Substitutions in a minibinder against RNA polymerase sigma-70

The target is RNA polymerase subunit sigma-70 from an unclassified Lewinella, possibly a single domain of it.

Target sequence: MTDKFRDDIQLAKACSTNDRTAQRALYERHRNALYRMALRYARDDAEAEDFVHDGLIHAFAKIGQYRGKGPLGGWLRRVVVNVILQELRKRPEITELDRSVEPGVEPEGFDEDAGAIPPATLHRYIKELPLGYRTVFSLYYLEDLTHEAIAKQLGISSGSSKSQLSKAKRKLRRTISTHHPHLQRQKK

Starting binder sequence: MEDKEWLKRKKRYLKKIEKMIKDVKKMYEESKDEGLKDELLEFLEELEGVYKKIKKAKSKKRVQKLEIIVFDLGFEYRLLKNKLKGE

Folding the sequences together gives this model.
Amino acid sequence: MTDKFRDDIQLAKACSTNDRTAQRALYERHRNALYRMALRYARDDAEAEDFVHDGLIHAFAKIGQYRGKGPLGGWLRRVVVNVILQELRKRPEITELDRSVEPGVEPEGFDEDAGAIPPATLHRYIKELPLGYRTVFSLYYLEDLTHEAIAKQLGISSGSSKSQLSKAKRKLRRTISTHHPHLQRQKK
Amino acid sequence: MEDKEWLKRKKRYLKKIEKMIKDVKKMYEESKDEGLKDELLEFLEELEGVYKKIKKAKSKKRVQKLEIIVFDLGFEYRLLKNKLKGE
């Protein structure tokens, strides 16, 4: 353990003994960041709020497992994401991913095109993806998971995870090409 | 050769995150809203975590994967900056 997370450890200990003031402090400190993360996986704002609420209830039950091996916010994020994914894996948009597994054609120049548009624009295009595509894209790139880890968390095959990512990237590439045609001239 | 291009991207992303870290620390000192201060501290921890991941990256493919997180950080940075301006 490092000294820079000592306050996090004290807050976690207080929460683990059902200290309501500590639990409120933890909630208020982290709720906005957790809400923005939950929006990646939610259909709407209300569902994102529900995800954060349910995730924090679970986090309070598990907070005795926090050992200070990094910021408490990072630990909370991992716990809340896992709770979200346990819910998402039950949904048709996720359970049906294995039915359409095909090798995808990876779009050429996706990473270069994504880097050439404003970050807020890319964020909006990602948010507009269908839930299955958006979930796999977000877990792979934004949570930095492997396809094997995604497959385990969602209850799908690793091939389905790869196929969905390829489809997500293809859809984003098409959206970028449609709205930013000047990028095609530069990349011939 | 093309392999050296990913090293330039890696260095560019590290510098971009370093600048965001410096700016976020300044925004923390300027903010009068305790809620926003909490968000800025959480974001600073995220920036530092991603910085370490990029620093350790040893391949073109790894740097390319992490590039998307860097773009997402840029978006979050702008959101927080706009919240500060609204103070």
């Amino acid at each position: 353990m490092t000294d820079k997370f000592r306050d996090d450890i004290q807050l976690a200990k207080a929460c683990s003994t059902n200290d309501r003031t500590a639990q409120r402090a933890l909630y208020e400190r982290h709720r906005n960041a957790l809400y923005r993360m939950a929006l990646r996986y939610a259909r709407d704002d209300a569902e994102a709020e529900d995800f954060v609420h349910d995730g924090l209830i679970h986090a309070f039950a598990k907070i005795g497992q926090y050992r200070g091996k990094g910021p408490l916010g990072g630990w909370l994020r991992r716990v809340v994401v896992n709770v979200i994914l346990q819910e998402l894996r039950k949904r048709p948009e996720i359970t049906e991913l294995d039915r359409s597994v095909e090798p995808g054609v990876e779009p050429e120049g996706f990473d270069e095109d994504a880097g050439a548009i404003p970050p807020a624009t890319l964020h909006r295009y990602i948010k507009e993806l269908p839930l299955g595509y958006r979930t796999v894209f977000s877990l792979y790139y934004l949570e930095d998971l492997t396809h094997e880890a995604i497959a385990k968390q969602l209850g799908i095959s690793s091939g389905s995870s790869k196929s969905q990512l390829s489809k997500a990237k293809r859809k984003l590439r098409r959206t970028i090409s449609t709205h930013h045609p000047h990028l095609q001239r530069q990349k011939k | 050769m093309e392999d050296k291009e990913w090293l330039k991207r890696k260095k560019r992303y590290l510098k971009k995150i370093e600048k965001m870290i410096k700016d976020v620390k300044k925004m923390y000192e300027e903010s009068k809203d305790e809620g926003l201060k909490d968000e800025l501290l959480e974001f600073l921890e995220e920036l530092e975590g991603v910085y370490k991941k990029i620093k350790k990256a040893k391949s073109k493919k790894r740097v390319q994967k992490l590039e998307i997180i860097v773009f997402d950080l840029g978006f979050e940075y702008r959101l927080l900056k706009n919240k500060l301006k609204g103070e």

All structures and effects on binding described here come from computed models of the complex, not from measurements.

1. The first mutant carries D72→M in binder helix 3, where the aspartate forms a salt bridge with target R40 and lies against target L142. The result is a large predicted loss, and the starting design remains the template. The binder can no longer be placed reliably, which suggests that this partly charged pocket needs a polar or acidic partner.

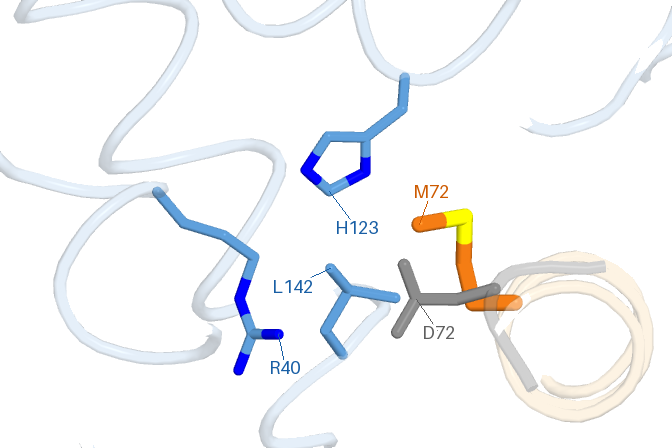
Close-up of D72→M with target R40, H123 and L142, showing the old side chain in gray, the new one in orange and target residues in blue. Each close-up shows one of several predicted models, with close polar atoms joined by dashes; only those that persist from model to model count as bonds in the text.

2. F71→T replaces a helix 3 ring that rests on target A114, G115 and L122. The modelled interaction gets stronger, and this mutant becomes the template. T71 keeps L122 and also meets target P119. A smaller side chain may let the helix sit more comfortably against this stretch of the target.

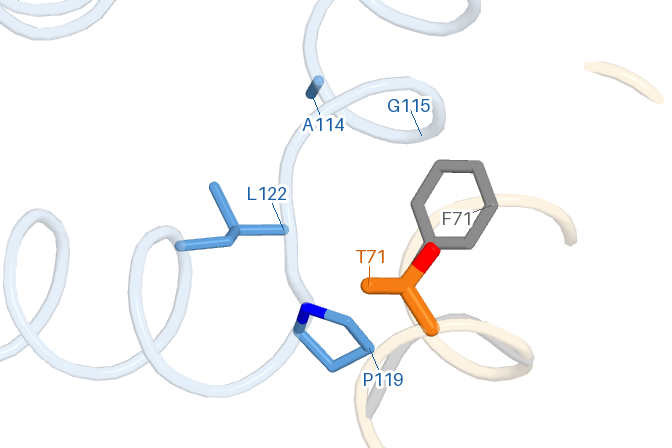
F71→T with target A114, G115, P119 and L122.

3. I69→V shortens a helix 3 side chain that contacts target L142. Predicted binding is essentially unchanged, and the template stays. V69 only grazes target Y141 and L142, so the lost packing probably contributes little.

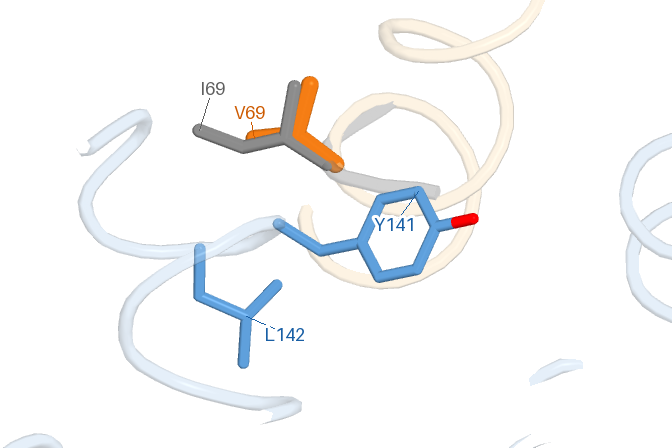
I69→V beside target Y141 and L142.

4. D38→E and E39→L alter helix 2. D38 pairs with target R6 and lies against R29, while E39 hydrogen-bonds to target N32 and pairs with R36. The combination is expected to reduce affinity sharply and is discarded. E38 and L39 still touch R29 and N32, respectively, but their salt bridges and the hydrogen bond are gone. Losing these polar links is a likely cause, although this mutant alone cannot divide the effect between the substitutions.

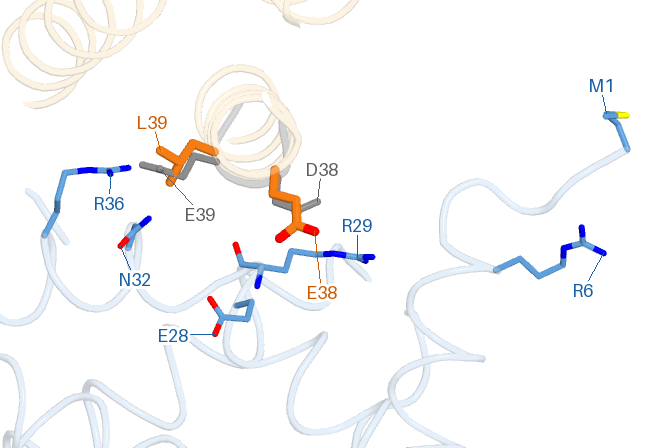
D38→E and E39→L with target R6, R29, N32 and R36.

5. This mutant combines E45→P in helix 2 with R62→K and D72→E in helix 3. E45 touches target P71 and sits near the like charge of target D8, R62 pairs with target D144, and D72 engages target R40 and L142. The modelled interaction is about as strong as before, so none is kept. P45 still touches P71, K62 has no lasting contact, and E72 trades R40 for a hydrogen bond to target H123 while retaining L142. Position 72 may therefore accept an acid with a different polar partner, though opposing effects could be cancelling.

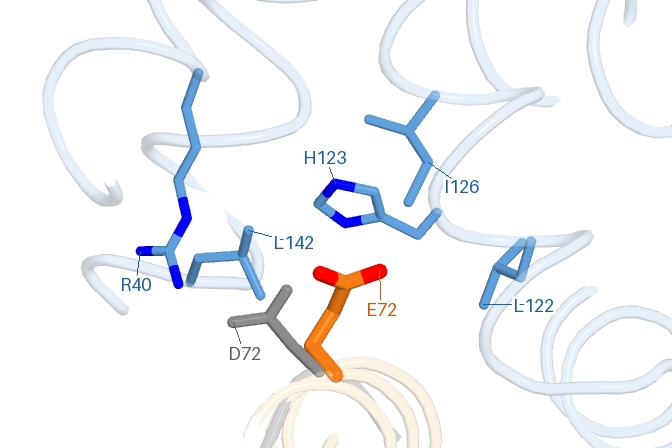
D72→E with target R40, H123 and L142.

6. E34→Q, Q64→N and F75→D are made together. In helix 2, E34 pairs with target R6; in helix 3, Q64 touches target D111 and F75 covers target P119, A120 and H123. The outcome is a predicted loss, and the template is retained. Q34 loses its partner, N64 hardly reaches D111, and D75 keeps only P119. A small charged group is plausibly a poor cover for this largely nonpolar patch, but the other substitutions may contribute.

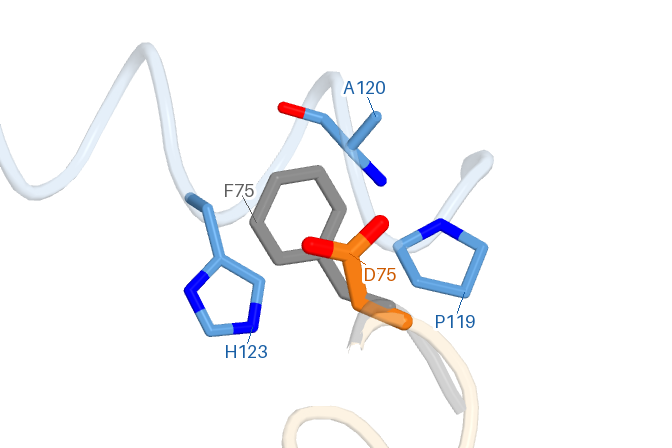
F75→D with target P119, A120 and H123.

7. E39→L is made alone, replacing the glutamate that hydrogen-bonds to target N32 and pairs with R36. It is expected to reduce affinity and is not adopted. Leucine lies against target N32 and A33, and this packing apparently cannot replace the polar contacts. The predicted loss is smaller than in mutant 4, implying that D38→E adds a cost there.

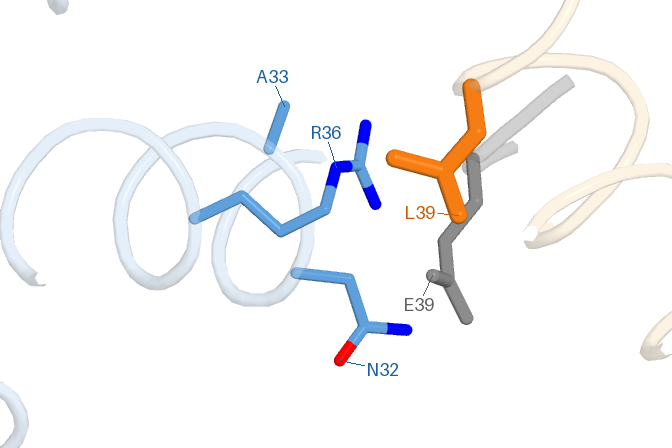
E39→L with target N32, A33 and R36.

8. E45→M replaces the glutamate that rests on target P71 near D8. The modelled interaction gets weaker, leaving the template in place. M45 keeps the P71 contact and removes the clash of like charges, so the contacts do not explain the result.

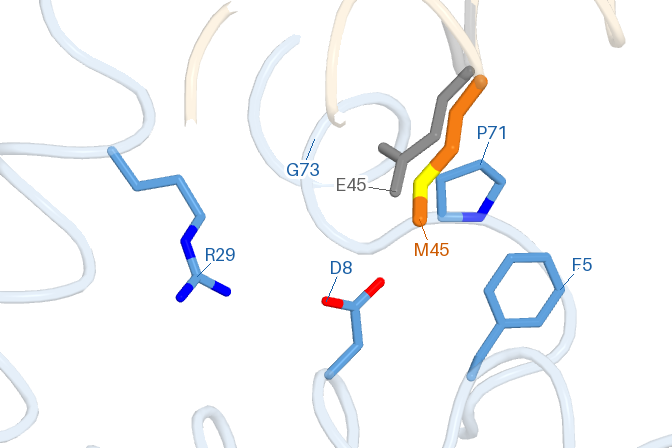
E45→M with target D8, P71 and G73.

9. E39→D shortens the acid facing target N32 and R36, and F75→Y adds a hydroxyl to the ring on target P119, A120 and H123. Together they give a predicted gain and define the new template. D39 keeps the hydrogen bond to N32 but loses the R36 salt bridge, while Y75 covers the same patch as phenylalanine. Neither can be credited alone. Set beside E39→L, this suggests that the N32 hydrogen bond matters more than the salt bridge.

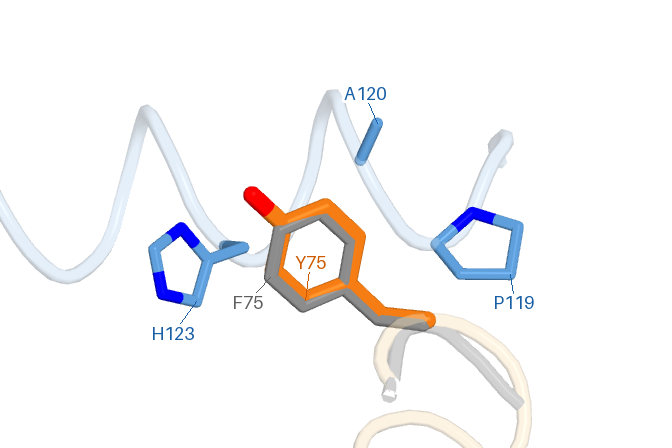
F75→Y with target P119, A120 and H123.

10. D72→M is made in the new template, where the aspartate still engages target R40 and L142. A large predicted loss follows, and the substitution is rejected. Again the model yields no dependable binding arrangement. The tolerance of glutamate in mutant 5 points to a need for charge or polarity here, rather than for aspartate specifically.

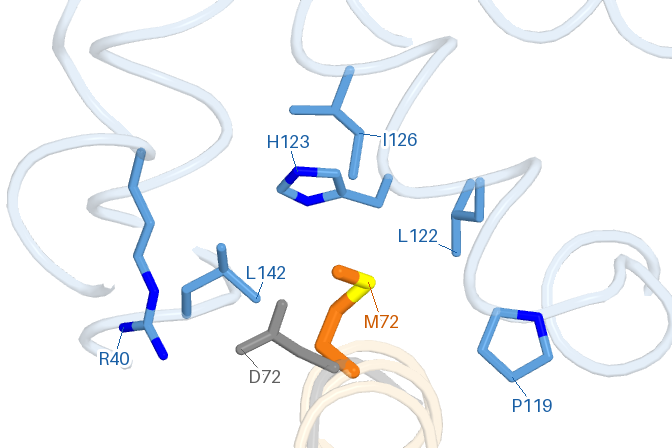
D72→M with target R40, L122, H123 and L142.

11. E45→N and K55→D in helix 2 accompany G74→A in helix 3. E45 touches target P71 near D8, K55 has no stable target contact, and G74 just brushes target P119. The set is expected to enhance affinity and is carried forward as the template. N45 keeps P71 without the like charge, D55 makes no lasting contact, and A74 settles against P119. In helix 1, binder R12 and Y13 gain polar links to target D113, while binder R9 loses its salt bridge to target E112. Alanine's added packing and helix preference could help. Charge removal alone is a doubtful explanation, since M45 and P45 also remove it without a predicted gain.

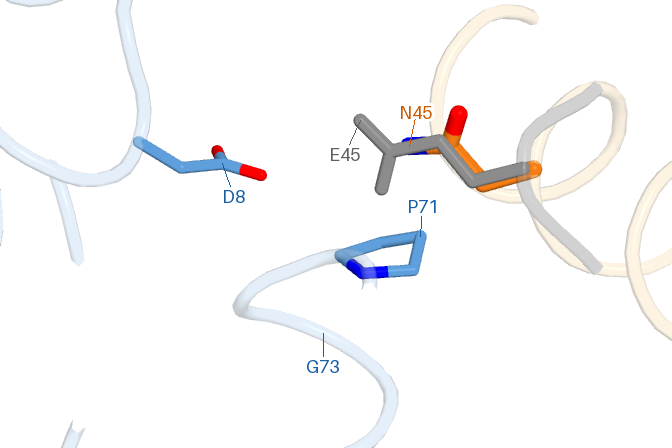
E45→N with target D8, P71 and G73.

12. Y13→D, K53→S and R62→F affect all three helices. Y13 hydrogen-bonds to target D113 and the backbone of G115, while K53 and R62 both pair with target D144. The modelled interaction gets much weaker, and the template stands. The binder's placement becomes uncertain. Removing positive charges around D144 while putting an acid near D113 probably spoils the charge match, though no single substitution is isolated.

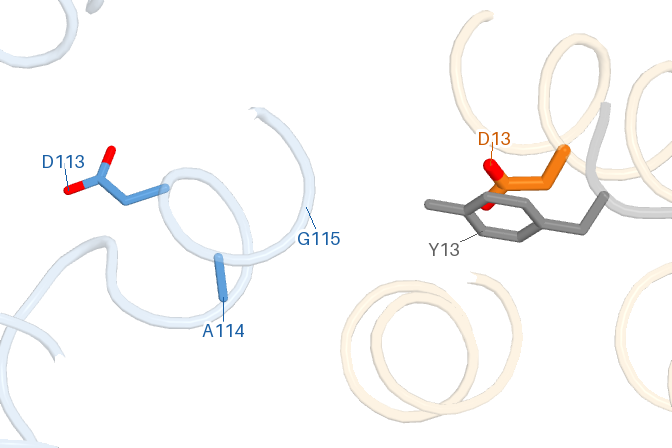
Y13→D with target D113, A114 and G115.

13. G35→N changes a helix 2 position with no persistent target contact. No clear change in affinity is predicted, and glycine is retained. N35 also finds no partner. Binder R12 and Y13 lose their links to target D113, suggesting that these are dispensable.

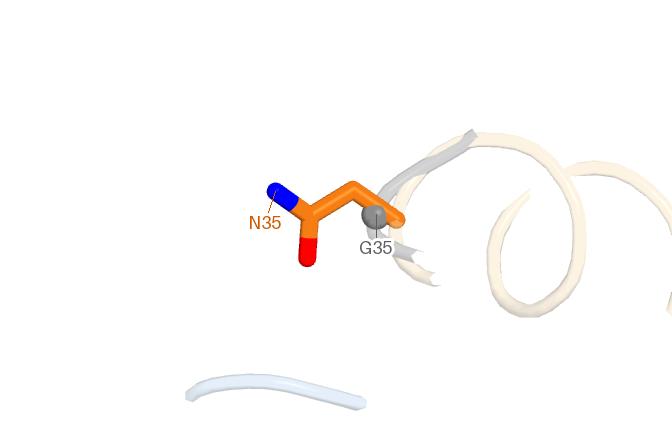
G35→N, with no target residue near enough to be drawn.

14. D38→N in helix 2 is paired with R78→Q in helix 3. D38 rests on target R29, and R78 scarcely touches target A120. Predicted affinity holds level, so the template is kept. N38 preserves the R29 contact, Q78 only skims target P119, and the R12 and Y13 links to target D113 again lapse. Neither original charge appears essential in this template.

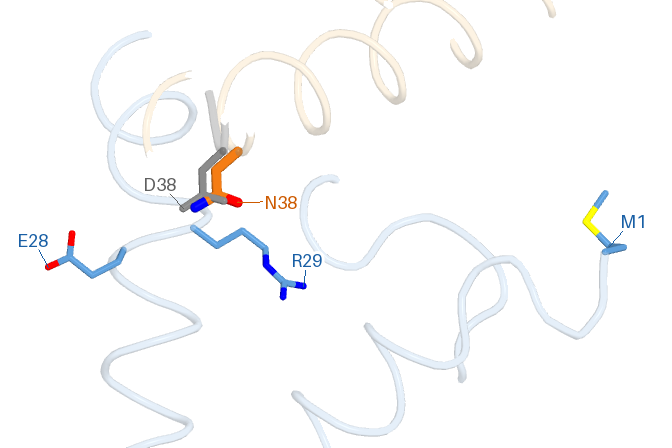
D38→N with target M1, E28 and R29.

15. D38→N is combined with Q64→N, replacing residues that contact target R29 and, marginally, target F110. The modelled interaction is neither clearly stronger nor weaker, and neither substitution is adopted. N38 stays on R29 and N64 meets target D111. Binder R9 regains target E112 and binder K65 hydrogen-bonds to the backbone of target Y140, while the R12 and Y13 links to target D113 and the packing of binder I68 on F110 disappear. These exchanges may offset one another.

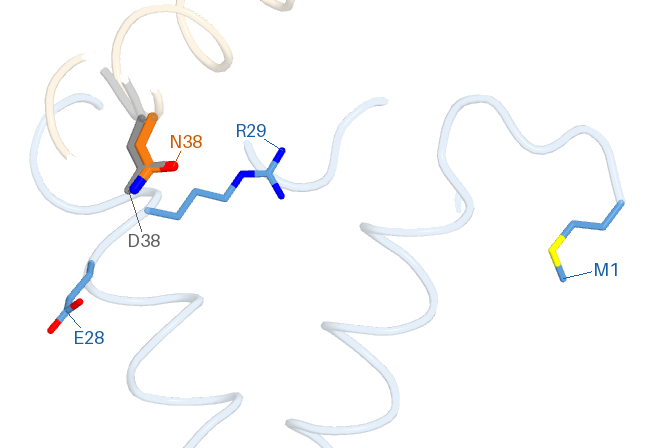
D38→N beside target M1, E28 and R29.

The best design is mutant 11, which carries E39→D, E45→N, K55→D, F71→T, G74→A and F75→Y. Its interface is modelled with confidence and represents a large predicted gain over the start.

Final binder sequence: MEDKEWLKRKKRYLKKIEKMIKDVKKMYEESKDEGLKDDLLEFLNELEGVYKKIDKAKSKKRVQKLEIIVTDLAYEYRLLKNKLKGE

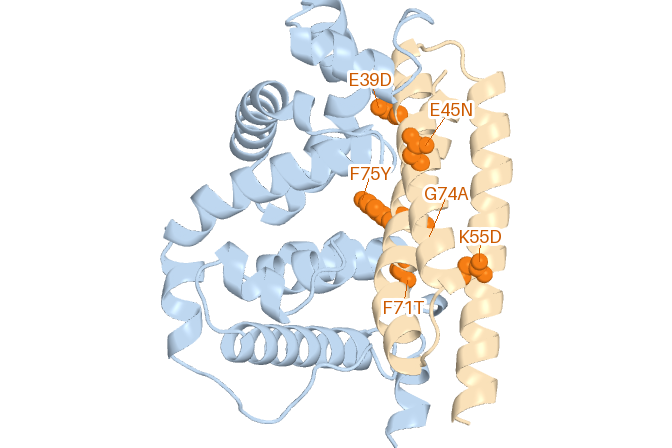
The whole final complex, with the target in pale blue, the binder in pale orange and side chains that differ from the start as orange spheres.

The predictions favor a binder whose helix 3 combines close packing with well-placed charges. Position 72 calls for an acid near target R40 and H123. Around target P119, threonine is preferred to phenylalanine at 71, and the best combinations have alanine at 74 and an aromatic ring at 75. In helix 2, they have short polar residues: D39 hydrogen-bonding to target N32, and N45 against target P71.

Binder K53, R62 and K65 supply positive charge around target D144, although the R62 link may be expendable alone. Other contacts in the final model are never tested by substitution: binder I68 on target F110, L122, F137 and Y141, binder E42 with target H30, E46 with target R77, and E76 with target R36.

The models disfavor methionine at 72 or 45 and leucine at 39, particularly alongside glutamate at 38. With less certainty about the individual cause, they also argue against aspartate at 75 or 13 and against removing the charges at 53 and 62 together.